Target, a GYD domain-containing protein from Betaproteobacteria: MMVHFDFYPKDRARIGVLEHRLESAIKRAGVGELGETEYHIDGNDGYLYMYGSDPDRMYVAVSPILKSSKLMNGAEVTKHYGSRTETTVIHQDGIR

Starting design, an 87-residue minibinder: SLLERFIVPKSDMDELLDQAEDRLAERYSPFLERVEQQQQQQQQGEEQRERRRRALREELGDEYEEVYRRLLREVGREYIERVMRQQ

Co-folded model of the target and the binder:
Amino acid sequence: MMVHFDFYPKDRARIGVLEHRLESAIKRAGVGELGETEYHIDGNDGYLYMYGSDPDRMYVAVSPILKSSKLMNGAEVTKHYGSRTETTVIHQDGIR
Amino acid sequence: SLLERFIVPKSDMDELLDQAEDRLAERYSPFLERVEQQQQQQQQGEEQRERRRRALREELGDEYEEVYRRLLREVGREYIERVMRQQ
Repeated sequence: MMVHFDFYPKDRARIGVLEHRLESAIKRAGVGELGETEYHIDGNDGYLYMYGSDPDRMYVAVSPILKSSKLMNGAEVTKHYGSRTETTVIHQDGIR
Repeated sequence: SLLERFIVPKSDMDELLDQAEDRLAERYSPFLERVEQQQQQQQQGEEQRERRRRALREELGDEYEEVYRRLLREVGREYIERVMRQQ
């Protein structure tokens, strides 16, 4: 599962906190691993990678964390089902 | 832009961000020196960096992100030039 997000250098510490929360949730649910985050070098956007055999179980485990993060509002989640993919956009709950 | 073509892992990006933050601190060193004198400079390393971040965000407001990105582009360009010299 891949998450494409807008990046703001001022928020680098908040991305680090988010990564730790994601890794903990993935390990606790036993659904896979958090991969190393990648960035476009211009600092405009980045990619979170979550590896597991069941994309639906992965999404259930991490989606509350993604939806609670202002940083992930508007982020694009791509789930891989073998040869097929599904893409959705994260909307932060009830925040203006 | 040439910078859009490059994707780097978090470990490399963190180094580039650190370098951009170092340049930002150098650019505003007179301001930071005044702030740090008021705070009795007994803390070092990552805590000092975070205090500098907060102070600069407060001082620069909306301009903080723009200046940070400008300095990151400078650092990123130099990184690409170093990598490409091997070819």

The site spans the target's strand and loop residues from E36 to N44, a loop from F7 to K10, and helical R12, A13 and E19. The binder's N-terminal loop and short strand run along target Y39 to I41, its first helix faces target R12, and its third helix lies against target P9 and I41. All structures and binding effects here are computed and still await experimental testing.

## Mutant 1: E4Q, E21Q, Y64H

These binder substitutions are predicted to be severely damaging. E21Q removes the charge behind a salt bridge to target R12, Y64H shrinks a ring resting against target K10, and E4Q neutralizes an acid near target D42. The mutant cannot be placed reliably on the target, so its contacts are unknown.

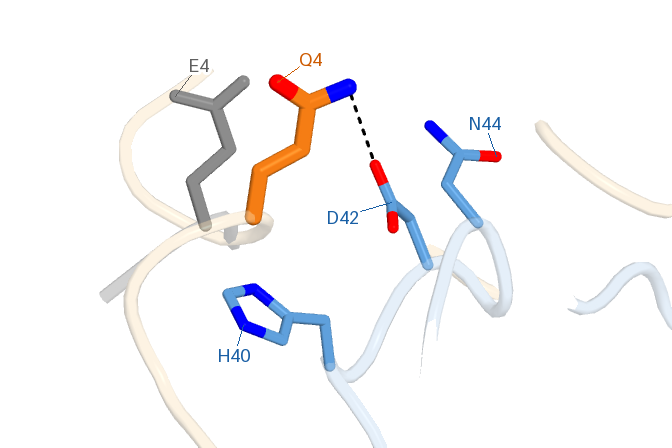
E4Q near target H40, D42 and N44, with the old side chain gray, the new one orange and target residues blue. Throughout, dashed lines are the polar contacts of just the one model drawn; the description keeps to bonds found in a majority of the models.

## Mutant 2: S11I, E21L, L72I

This set is expected to hurt badly. In the starting design, S11 hydrogen bonds to target E36 through its backbone, and L72 only grazes the site. No dependable binding mode emerges. Leucine cannot reproduce the salt bridge from E21 to target R12, which is one possible cause.

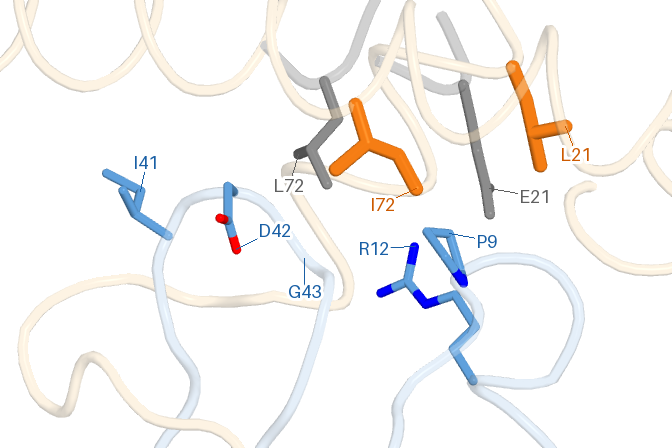
L72I and E21L, laid onto the earlier design's pose, with target P9, R12 and I41 to G43.

## Mutant 3: F6T, Y64F

The pair is predicted to stabilize the complex greatly. In the binder's N-terminal loop, T6 keeps the backbone hydrogen bond and side-chain contact that F6 makes with target I41. In the third helix, F64 lies against target K10 as tyrosine does. Binder R49 is no longer close to the like-charged target R12, but the contacts hardly explain so large a gain. Both substitutions are carried forward.

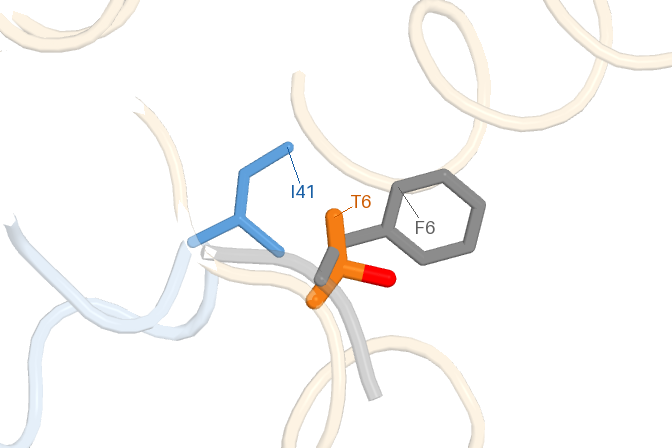
F6T beside target I41.

## Mutant 4: K10R, D18E, E50V

Against the best design so far, this combination is predicted to be strongly deleterious. R10 keeps the lysine's salt bridge to target E19 and backbone bond to T37, but loses its packing against target E19, E36 and T37. E18 gives up the aspartate's salt bridge to target R12, while position 50 has no lasting contact either way. Charge is conserved at 10 and 18, so side-chain length and shape may matter.

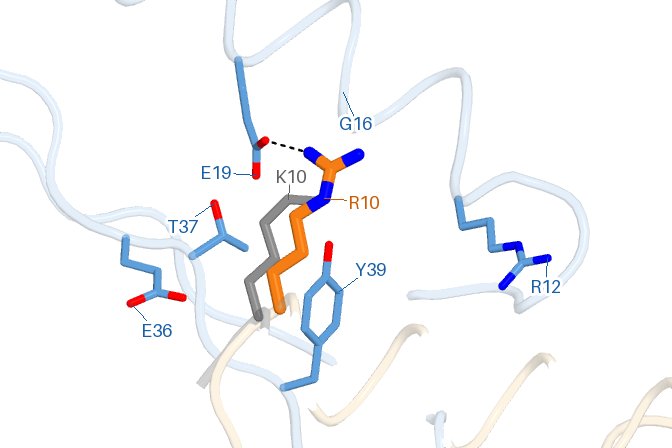
K10R among target E19, E36, T37 and Y39.

## Mutant 5: E65F, R69Q

These third-helix substitutions are predicted to destabilize the complex. E65 lies against target Y8 and K10 and hydrogen bonds to the latter's backbone, whereas F65 makes no persistent contact. Q69 still bonds to target N44, but trades the arginine's bonds to the target F7 and G43 backbones for one to D42. Binder K10 also loses its salt bridge to target E19, so the cost may be spread across the interface.

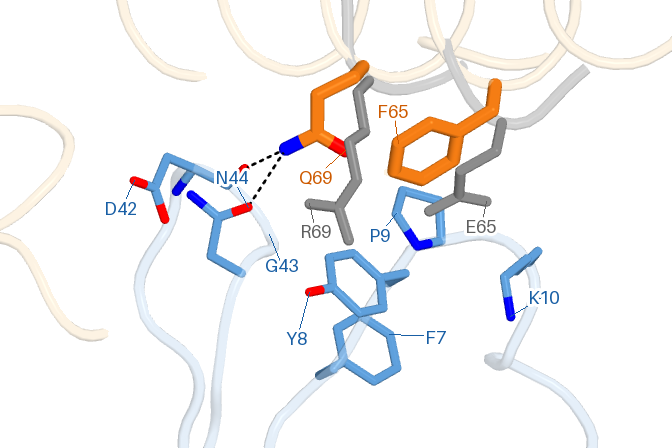
R69Q and E65F facing target F7 to K10 and D42 to N44.

## Mutant 6: T6F, S11E, L56I

Together these are expected to hurt. F6 holds target I41 much as T6 does, and position 56 stays out of contact. E11 loses the serine's backbone hydrogen bond to target E36, perhaps because the two acids repel, although the return to phenylalanine could also contribute.

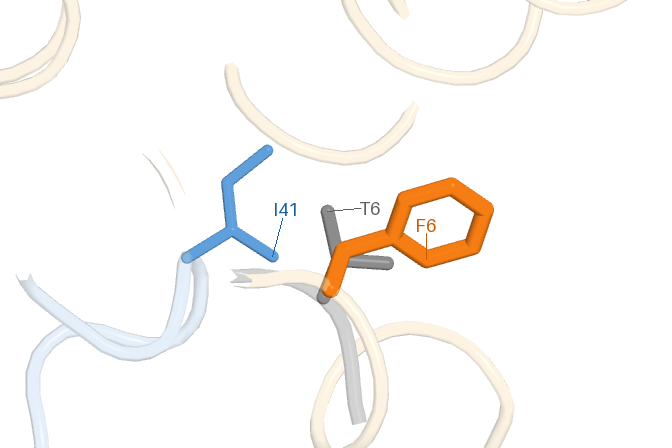
T6F next to target I41.

## Mutant 7: M13L, E21R

The predicted effect is highly damaging. In the binder's first helix, flexible M13 fits against target Y39 and I41, where branched leucine may sit less well. E21R puts a positive charge in place of target R12's salt-bridge partner. Repulsion is plausible, but the mutant's position is too uncertain to confirm it.

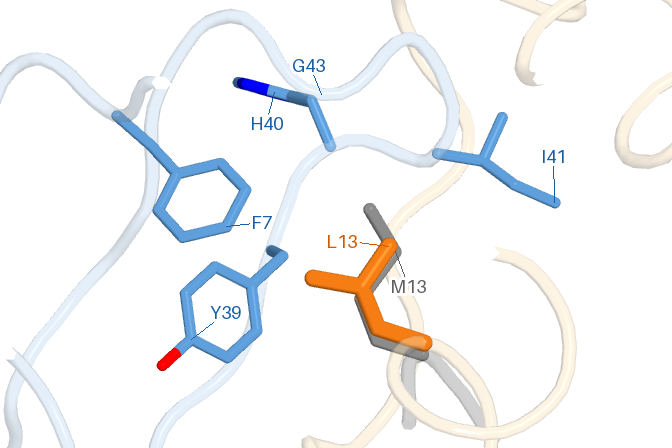
M13L near target F7, Y39 and I41.

## Mutant 8: L3F, E50A, I80E

A large destabilization is predicted, with no trustworthy model of the complex. Binder L3 and I80 both help cover target I41, while E50 has no regular partner. A charge at 80 probably suits this hydrophobic patch poorly, and the bulkier F3 may crowd it.

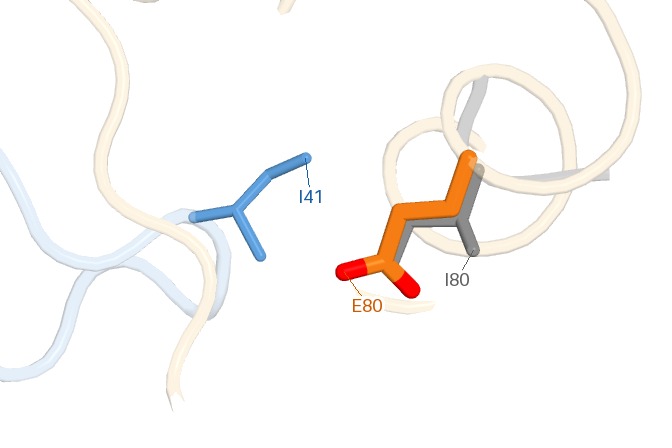
I80E beside target I41.

## Mutant 9: E21D, R53Q

This pair is predicted to be very deleterious. D21 keeps the salt bridge to target R12, and Q53 removes a positive charge near it, though binder R49 now comes close. Binder R57 and F64 lose contacts with target K10, as does E65 with target Y8. The shorter acid may hold its bridge at the expense of the neighboring fit.

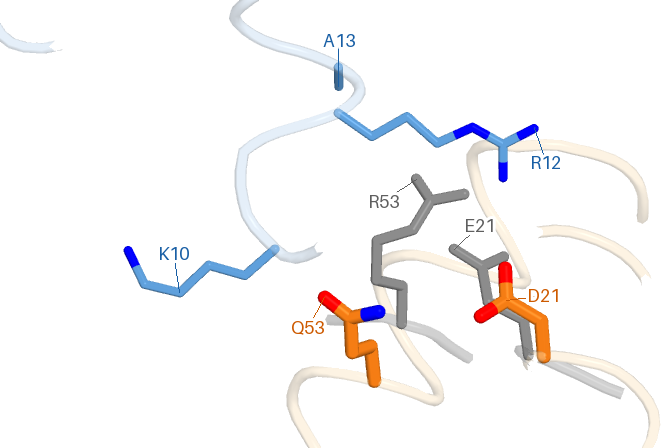
E21D and R53Q near target K10, R12 and A13.

## Mutant 10: E4A, D12E, S29A

The trio is predicted to be advantageous. A4 keeps the backbone hydrogen bond to target H40 while shedding a negative charge near target D42. Relief of that repulsion is a reasonable explanation, although E12 and A29, which make no sustained target contact, could act through the binder's first helix. All three join the best design so far.

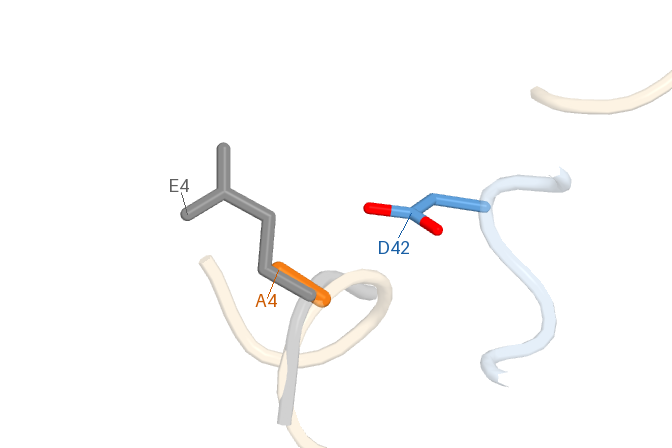
E4A near target D42.

## Mutant 11: Q43L, E63R

Both together are predicted to be tolerated, with essentially no change. Neither binder position engages the target before or after, and the loss of packing between binder R53 and target R12 has little apparent cost. The substitutions are not kept.

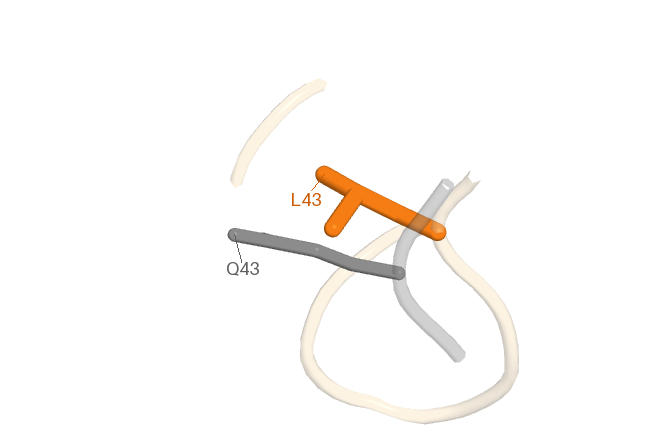
Q43L, with no target residue close enough to be drawn.

## Mutant 12: R5K, Q48R

This mutant is expected to hurt binding considerably. Position 5 only brushes target H40 with either side chain, position 48 stays off the interface, and binder L3 even gains a backbone bond to target D42. The contacts do not explain the result.

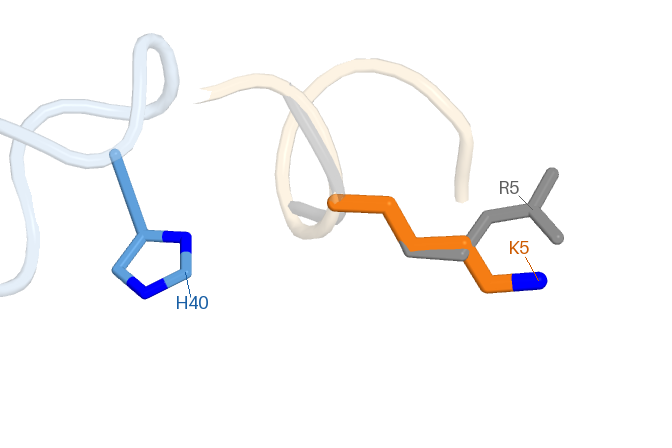
R5K near target H40.

## Mutant 13: T6Y, R69V

The combination is predicted to be neutral. Y6 preserves the contacts with target I41. V69 touches target P9 but cannot make the arginine's hydrogen bonds, while binder R73 forms new ones to target D42 and N44, possibly compensating. The best design so far is unchanged.

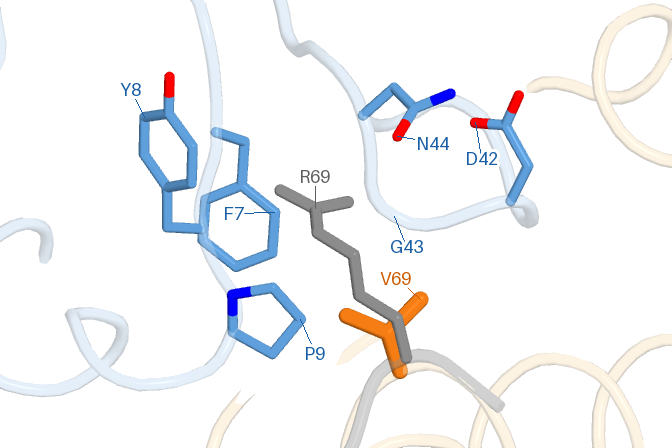
R69V facing target F7 to P9 and D42 to N44.

## Mutant 14: D18F, L72K

These substitutions are predicted to be severely deleterious, and the binder finds no reliable placement. Phenylalanine cannot replace the salt bridge from D18 to target R12. L72 lies just at the edge of target P9 and I41, so lysine may bring a charge into a largely nonpolar space.

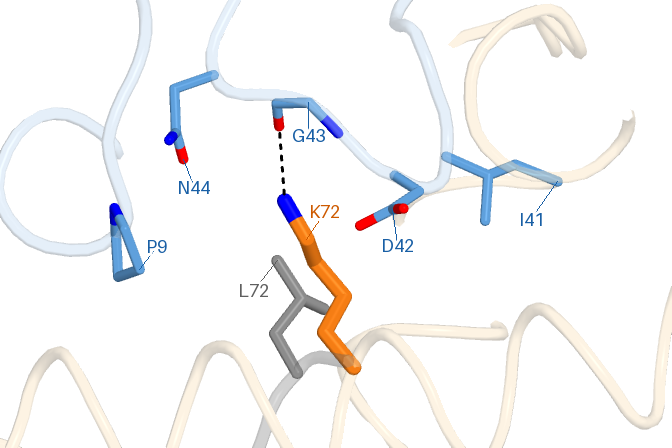
L72K near target P9 and I41 to N44.

## Mutant 15: D18N, R57V

The predicted effect is beneficial. N18 replaces the salt bridge to target R12 with a hydrogen bond, and binder E21 now also lies against that arginine. In the second helix, V57 nestles against target K10, which R57 only skims, plausibly exchanging a like charge for nonpolar contact. Binder E50 and F64 gain contacts with target A13 and P9 respectively, though L17 and E65 lose some packing. Both substitutions are kept.

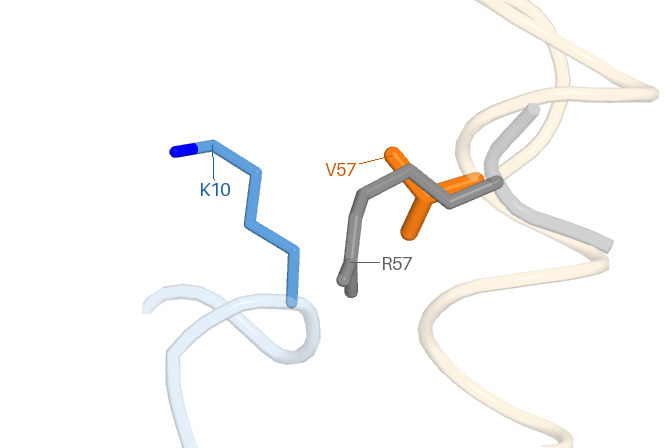
R57V beside target K10.

## Mutant 16: N18D, Q41R

This pair is predicted to destabilize the complex. D18 restores its salt bridge to target R12, but binder E21 loses its packing there. Binder position 41 remains out of contact, which suggests, without isolating the effect, that asparagine suits position 18 better in this background. Neither substitution is kept.

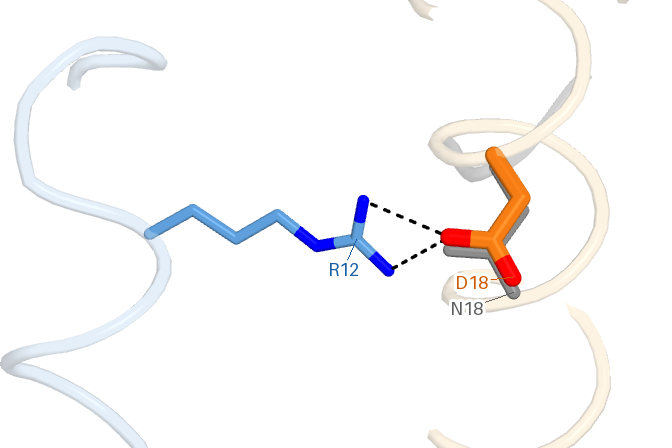
N18D beside target R12.

## Final design

The best design overall is mutant 15: SLLARTIVPKSEMDELLNQAEDRLAERYAPFLERVEQQQQQQQQGEEQRERRRRALVEELGDEFEEVYRRLLREVGREYIERVMRQQ

It carries E4A, F6T, D12E, D18N, S29A, R57V and Y64F, and is predicted to bind far better than the starting design, with a confidently modelled interface.

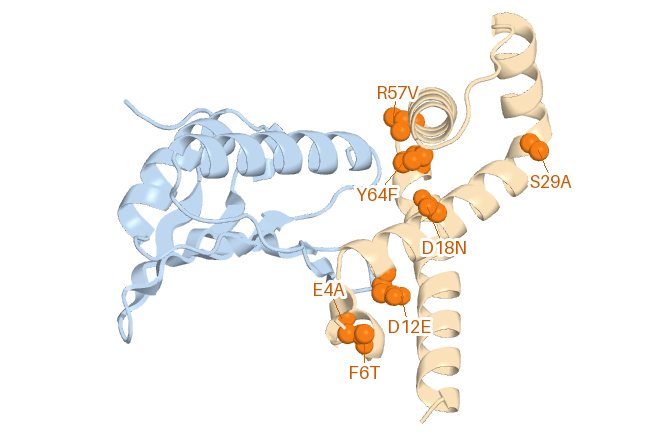
The final complex, with the target pale blue, the binder pale orange and side chains that differ from the start as orange spheres.

## What the target wants

The predictions favor backbone pairing from binder positions 4, 6, 8 and 10 to target H40, I41, Y39 and T37, with binder L3, M13, L16, Y79 and I80 forming a hydrophobic cover over target I41. Alanine suits position 4 and threonine position 6, although tyrosine there is tolerated alongside R69V. Binder K10 supplies a salt bridge to target E19, and the small, polar S11 bonds to target E36.

Around target R12, the favored arrangement is acidic D14 and E21 with neutral, hydrogen-bonding N18. Every mutant that replaces E21 is predicted to be much worse, even with aspartate. Target P9 and K10 are best met by nonpolar or aromatic V57, F64 and Y68, with a hydrogen-bond donor such as R69 reaching target N44.

The predictions discourage new charges at binder positions 72 and 80, acids at 4 and 11, and longer side chains at 10 and 18. Because every mutant combines substitutions, these single-position preferences remain inferences.